Side-chain substitutions in a nanobody against a Eubacteriales anti-sigma factor antagonist

The starting design was a nanobody modelled against an anti-sigma factor antagonist from Eubacteriales, with its CDR loops and part of its framework resting on a helix and nearby loops.

Target: MNVTIEKCGDELIAALAGEIDHHNSKQIREAIDAELERGGYKLLTFDLESVSFMDSSGIGIVLGRYKVVSKRGGRLRIINANRRVERILRMAGIFSIAEYRQRRA

Starting nanobody: QVQLQESGGGLVQAGGSLRLSCKASGISVSTYDFTWYRQAPGKERELVALISDRGRIQTVDSVKGRFTISRDNVQNTVYLEMNNLKPEDTAVYYCNADDLDTRADYWGQGTQVTVSS

Predicted starting complex, target first:
Amino acid sequence: MNVTIEKCGDELIAALAGEIDHHNSKQIREAIDAELERGGYKLLTFDLESVSFMDSSGIGIVLGRYKVVSKRGGRLRIINANRRVERILRMAGIFSIAEYRQRRA
Amino acid sequence: QVQLQESGGGLVQAGGSLRLSCKASGISVSTYDFTWYRQAPGKERELVALISDRGRIQTVDSVKGRFTISRDNVQNTVYLEMNNLKPEDTAVYYCNADDLDTRADYWGQGTQVTVSS
Repeated sequence: MNVTIEKCGDELIAALAGEIDHHNSKQIREAIDAELERGGYKLLTFDLESVSFMDSSGIGIVLGRYKVVSKRGGRLRIINANRRVERILRMAGIFSIAEYRQRRA
Repeated sequence: QVQLQESGGGLVQAGGSLRLSCKASGISVSTYDFTWYRQAPGKERELVALISDRGRIQTVDSVKGRFTISRDNVQNTVYLEMNNLKPEDTAVYYCNADDLDTRADYWGQGTQVTVSS
């Protein structure tokens, strides 16, 4: 599956996998939104360790969930992106709204 | 041994087109991620377009619909086709090849693109 949801206190972790595009974006959005509707999260983390690529649909998942979480005073975090996905996120301006720890070579 | 040689830059009027080439030697364009960057005077270098080793493409929003990255495995060359050029596209354009597995990356020396109004 392209998304696994894990809860840890007030943190919601969405671990994404594969190439994130329009074929799988709806299921990913719905899974995250179902959990966000339960409320109470201060931090939404996208774990991208298993993601090989993201297109505009994938970027839209991140931006849309940022809007939901930030309206409730929460924060967005991205972890474990490889250098390809990091470049894609940077091209999309994601690091202006998300916490990220960039690994230096 | 590995070399990237950019060409195709120059002076063009707004609305015009250019095609940049990045010819690779010592590596195959089909096994590396290729990225075009650009840097205008007084600005930070920015990513423009990426083509992955499997041929997937991402392009920054400011040039989407106007710029197209592609590759030709026979000529061992990556291209950036630039249409409807604007003065704000003026920059030195750089080609980068990156191997995610070995963390090796390579850069060309850059080619100047100047768009006059």

Residues are numbered sequentially along each chain, without an antibody scheme. Binder Asp33, Asp53 and Asp98 faced target Arg83, Arg84 and Arg87, while the framework and CDR2 covered target Phe53, Ile88 and Met91. All structures and binding effects are model predictions, and experiments might show otherwise. Each trial altered the best design so far, called the template.

Trial 1. Arg56 to Leu (CDR2) was paired with Leu100 to Asp (CDR3). Arg56 had formed a salt bridge with target Glu19 and lain against Phe53; Leu100 had touched target Arg83 and Arg84. Predicted affinity fell. Leu56 met target Phe53, Asp55 and Ile88, and Asp100 bonded to Asn82 and Arg83, but these gains apparently did not offset losses that included the Glu19 bridge.

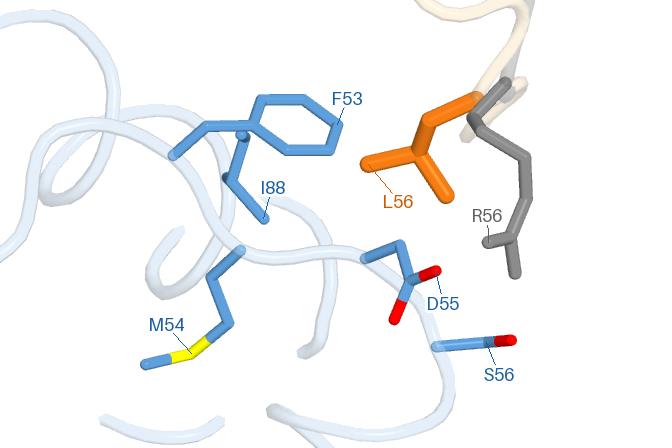
Arg56 to Leu near target Phe53, Asp55 and Ile88, with the old binder overlaid on the new pose (old side chain gray, new orange, target blue). Here and below, any dashes link polar atoms that lie close in one sampled model; the text follows the consensus of the predictions, so the two can differ.

Trial 2. Asp99, whose backbone hydrogen-bonded to target Arg83, was changed to Asn. The variant ranked higher and became the template. The same bond persisted, so the contacts did not explain the gain; removing a charge may have eased repulsion within the acidic CDR3.

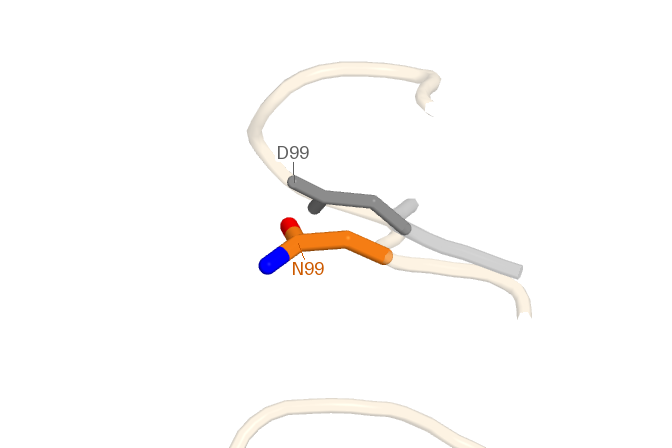
Asp99 to Asn, with no target residue near enough to draw.

Trial 3. Asn96 to Thr and Asn99 to Thr replaced CDR3 residues that had, respectively, grazed target Arg87 and made the backbone bond to Arg83. The pair scored below the template. That bond disappeared, Thr96 had no lasting contact, and neighbouring contacts shifted, suggesting that the branched threonines reshaped the loop.

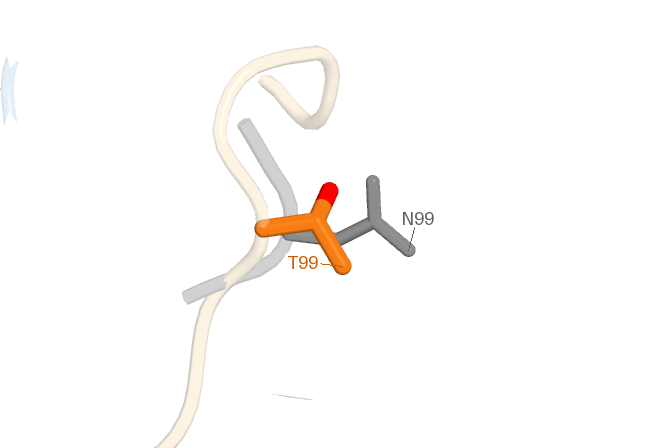
Asn99 to Thr, with no target residue within drawing range.

Trial 4. Asp53 to Ser and Arg56 to Tyr altered the CDR2 partners of target Arg84 and Glu19. The design ranked lower. Ser53 hydrogen-bonded to Arg84, and Tyr56 rested against target Phe53, Asp55 and Ile88. Neutral contacts were probably poor replacements for the salt bridges.

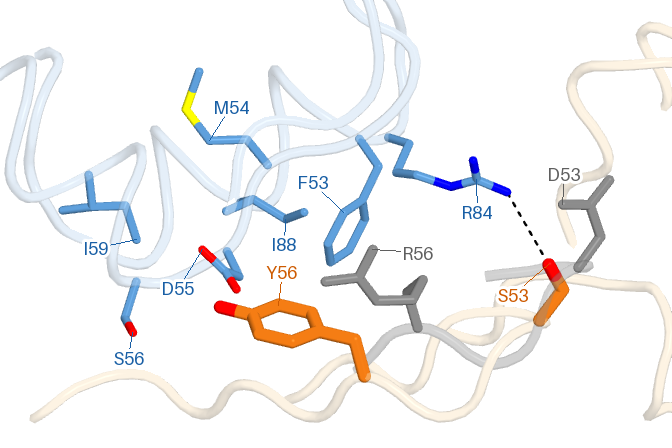
Asp53 to Ser and Arg56 to Tyr among target Phe53, Asp55, Arg84 and Ile88.

Trial 5. Asp33 to Tyr (CDR1) accompanied Arg56 to Gln; the originals had paired with target Arg84 and Glu19. Predicted affinity fell steeply. The variant could not be placed reliably, perhaps because these charge pairs had helped orient the binder.

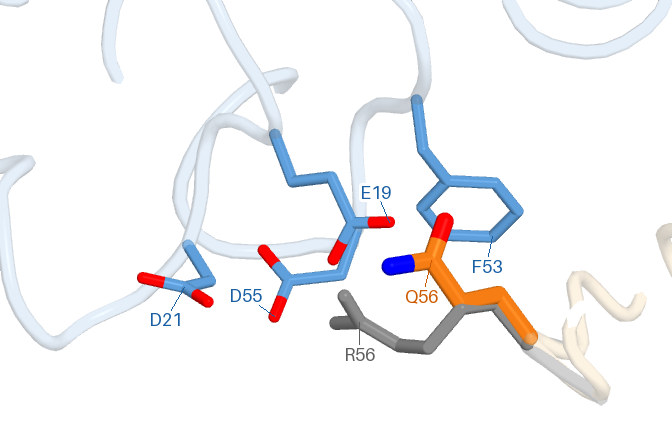
Arg56 to Gln, overlaid on the earlier pose beside target Glu19, Asp21, Phe53 and Asp55.

Trial 6. Arg56 to Tyr was combined with Arg103 to Glu (CDR3). Arg56 had bridged to target Glu19, whereas Arg103 had sat near the like-charged target Arg83. The result scored below the template. Glu103 formed a salt bridge with Arg83, and binder Asp105 with Arg87, but Tyr56 again gave up Glu19 and binder Gln58 lost its bond to the target Met54 backbone. The CDR2 losses may have outweighed the improved charge matching.

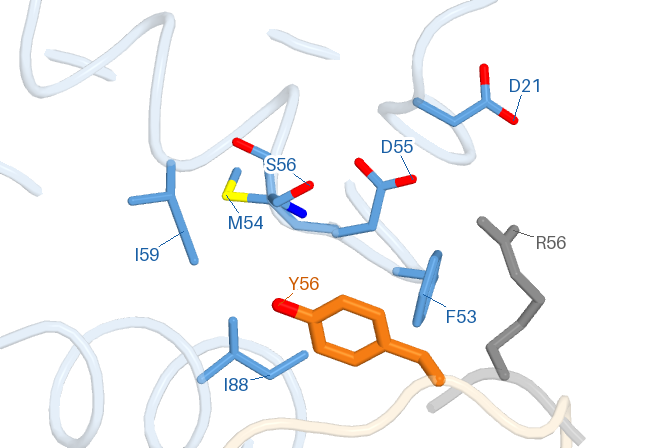
Arg56 to Tyr near target Asp21, Phe53, Asp55 and Ile88.

Trial 7. Val29 to Ile (CDR1) and Asp105 to Glu (CDR3) changed residues with no persistent hold on the target. Predicted affinity rose, and both were carried forward. Ile29 stayed out of contact, while Glu105 formed a salt bridge with target Arg87. Its longer reach was a plausible cause, although neither substitution was tested alone.

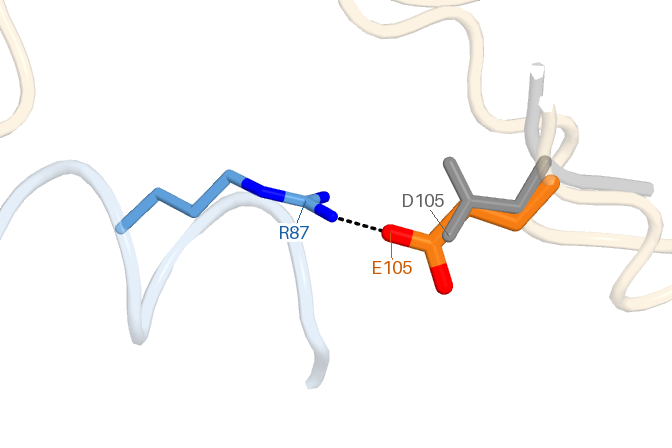
Asp105 to Glu beside target Arg87.

Trial 8. Asp33, the partner of target Arg84, became Trp, and Thr59, which had brushed target Met91, became Leu. This design ranked far lower. The binder adopted another pose, with Trp33 against target Lys67 and Lys71. A bulky, neutral ring probably could not stand in for the small acid facing Arg84.

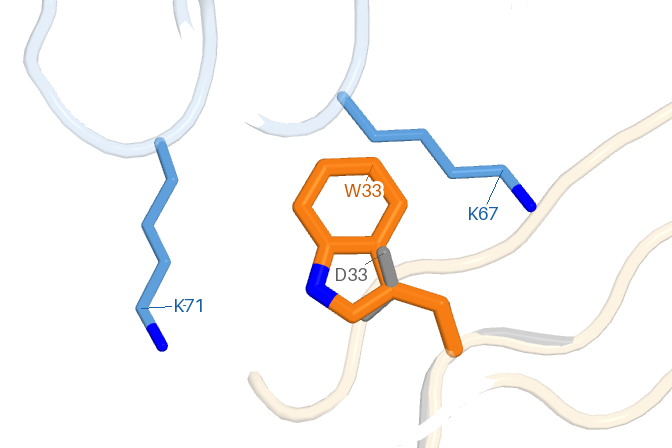
Asp33 to Trp near target Lys67 and Lys71, with the old binder overlaid on the new pose.

Trial 9. Leu50 to Phe (CDR2) came with Arg103 to Ser. Leu50 had lain against target Arg87 and Met91, and Arg103 close to Arg83. The variant scored far below the template. Phe50 contacted target Arg84, Ile88 and Met91 but left Arg87, and Ser103 only skimmed Arg83. The ring may have crowded the centre of the interface, though losing the long side chain at 103 could also have contributed.

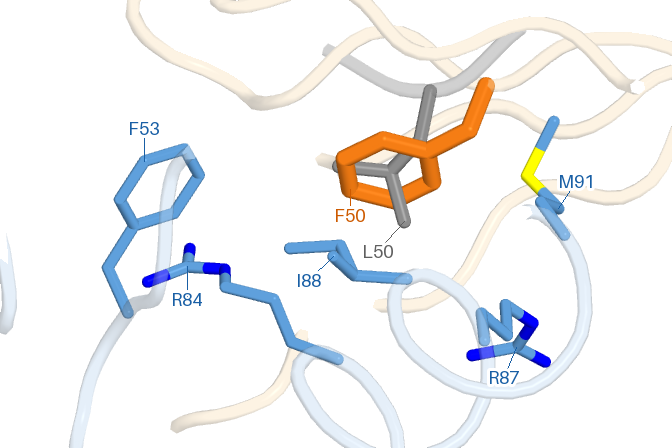
Leu50 to Phe among target Phe53, Arg84, Arg87, Ile88 and Met91.

Trial 10. Ile57 to Thr and Gln58 to Tyr were made in CDR2. Ile57 had grazed target Phe53; Gln58 had touched Phe53 and Ile88 and hydrogen-bonded to the Met54 backbone. The pair ranked higher and became the template. Thr57 remained peripheral, whereas Tyr58 spread across target Asp55, Ile59, Ile88 and Met91, and binder Arg56 gained a salt bridge with Asp55. Covering this largely hydrophobic patch with a ring likely repaid the lost hydrogen bond.

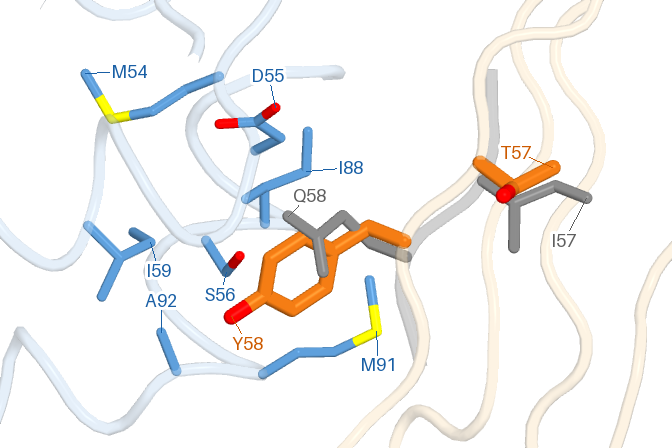
Ile57 to Thr and Gln58 to Tyr near target Met54, Asp55, Ile59, Ile88 and Met91.

Trial 11. Ile29 to Val and Tyr58 to Gln restored starting residues, one away from the target and one over the patch around target Ile88. Predicted affinity fell. Gln58 regained the Met54 bond but lost Asp55 and Ile59. Since Val29 made no lasting contact, the missing ring was the likelier cause.

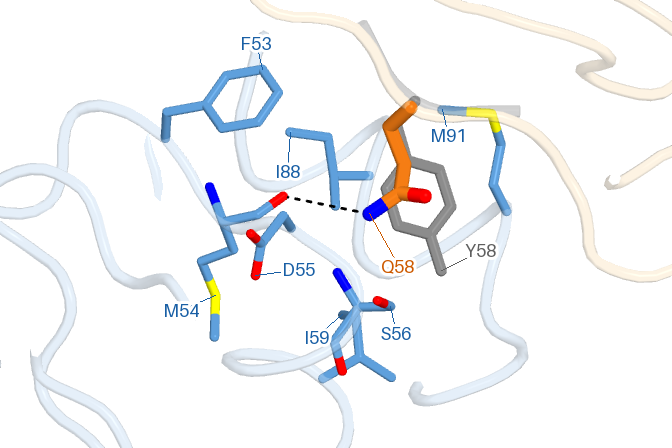
Tyr58 to Gln beside target Met54, Asp55, Ile59, Ile88 and Met91.

Trial 12. Thr35, in light contact with target Arg87, became Ile, while Tyr58 over the hydrophobic patch again became Gln. The design ranked lower. Ile35 sat more firmly against Arg87, but Gln58 covered less of the patch and binder Val60 lost target Met91. The repeated decline supported a preference for tyrosine at 58.

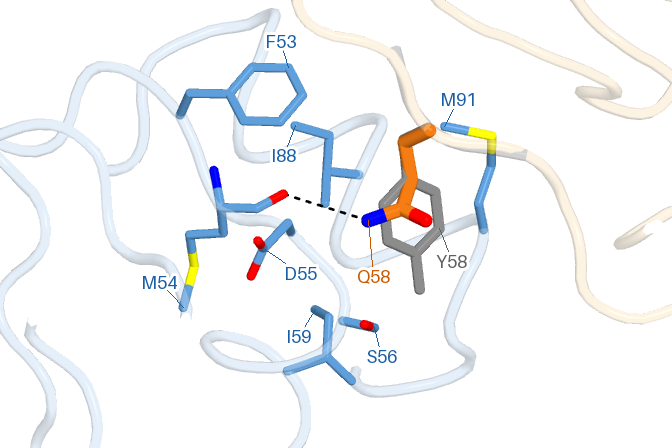
Tyr58 to Gln with target Phe53, Met54, Ile59, Ile88 and Met91.

Trial 13. Asn96, at the fringe of target Arg87, was changed to Ser alone. It scored about level with the template, which was retained. Ser96 made no lasting contact; binder Tyr37 lost its hydrogen bond to Arg87, while the Leu100 backbone gained one to Arg83, possibly balancing the loss.

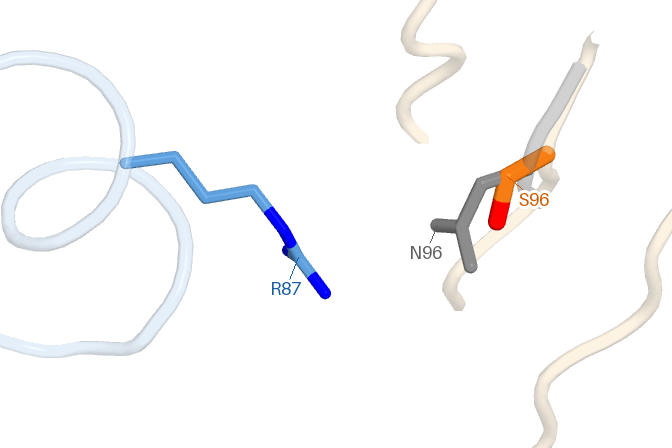
Asn96 to Ser near target Arg87.

Trial 14. Arg103, which had lain against target Arg83 despite their like charges, became His. Predicted affinity was essentially unchanged, and the template kept Arg103. His103 preserved the contact and added a hydrogen bond, suggesting that the apparent repulsion had cost little.

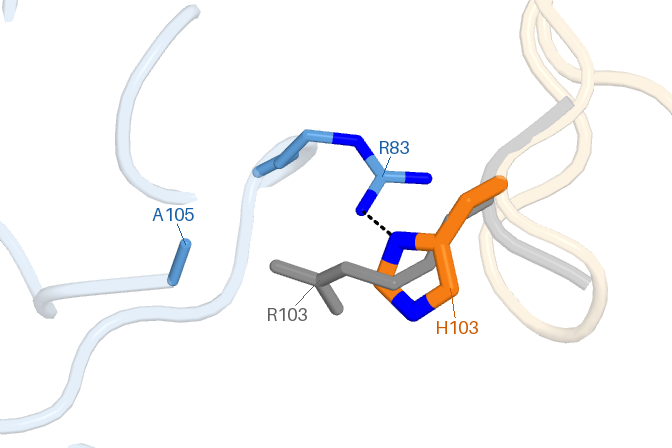
Arg103 to His near target Arg83 and Ala105.

Trial 15. Arg56 to Ile was paired with Asn96 to Tyr. Arg56 by now bridged to target Glu19, Asp21 and Asp55, while Asn96 only grazed Arg87. The variant ranked far lower. No dependable pose emerged. Isoleucine could not pair with the acidic cluster, and tyrosine may have been too large at 96.

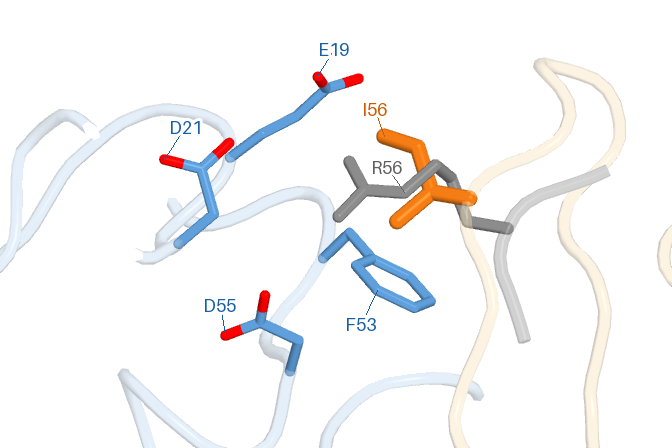
Arg56 to Ile near target Glu19, Asp21, Phe53 and Asp55.

Trial 16. Asp33 to Val and Ser52 to Gly (CDR2) replaced the salt-bridge partner of target Arg84 and a residue nestled against Phe53 and Arg84. Predicted affinity fell sharply. The complex could not be modelled with confidence. Valine, like the earlier aromatics at 33, lacked the charge, and glycine may have loosened CDR2.

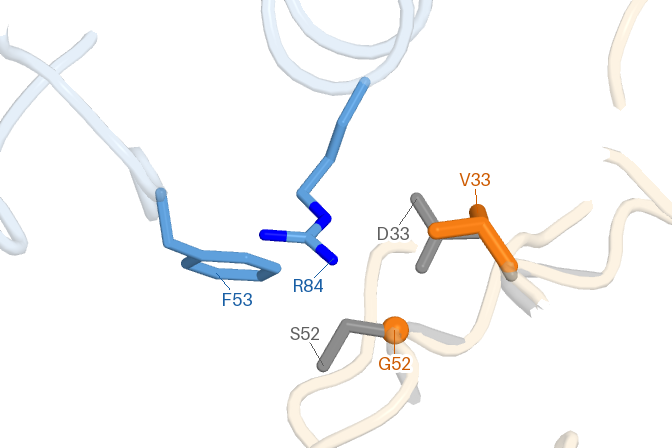
Asp33 to Val and Ser52 to Gly, overlaid on the earlier pose beside target Phe53 and Arg84.

The best design came from trial 10 and carried Val29 to Ile, Ile57 to Thr, Gln58 to Tyr, Asp99 to Asn and Asp105 to Glu. It ranked far higher than the start, with a confidently predicted interface.

Final nanobody: QVQLQESGGGLVQAGGSLRLSCKASGISISTYDFTWYRQAPGKERELVALISDRGRTYTVDSVKGRFTISRDNVQNTVYLEMNNLKPEDTAVYYCNADNLDTRAEYWGQGTQVTVSS

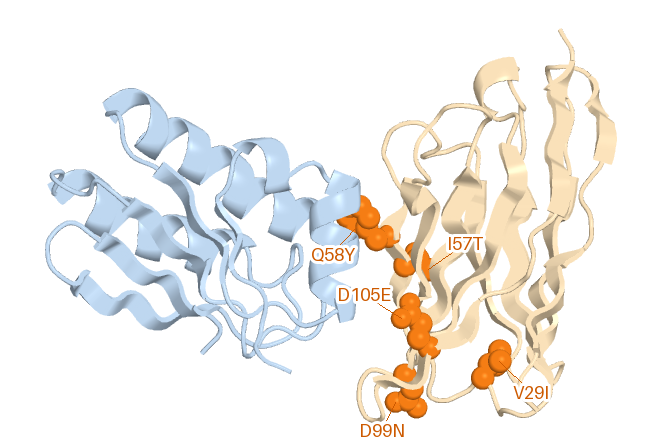
The final complex, with the target pale blue, the binder pale orange and side chains differing from the start as orange spheres.

The predictions favored opposite charges on either side of a hydrophobic centre. Binder Asp33 and Asp53 met target Arg84, Asp98 met Arg83 and Arg87, and Glu105 reached Arg87, while binder Arg56 served the acidic Glu19, Asp21 and Asp55. Between them, binder Tyr58 covered target Ile59, Ile88 and Met91, with Leu47, Leu50 and Val60 supplying aliphatic contacts along the helix. Asn was preferred to Asp at 99, and Ser96 and His103 were tolerated.

The predictions argued against removing the acid at 33 or the arginine at 56, returning 58 to Gln and, less firmly, placing aromatic rings at 50 or 96. Each of these was tested only alongside another substitution, so individual costs remained inferences.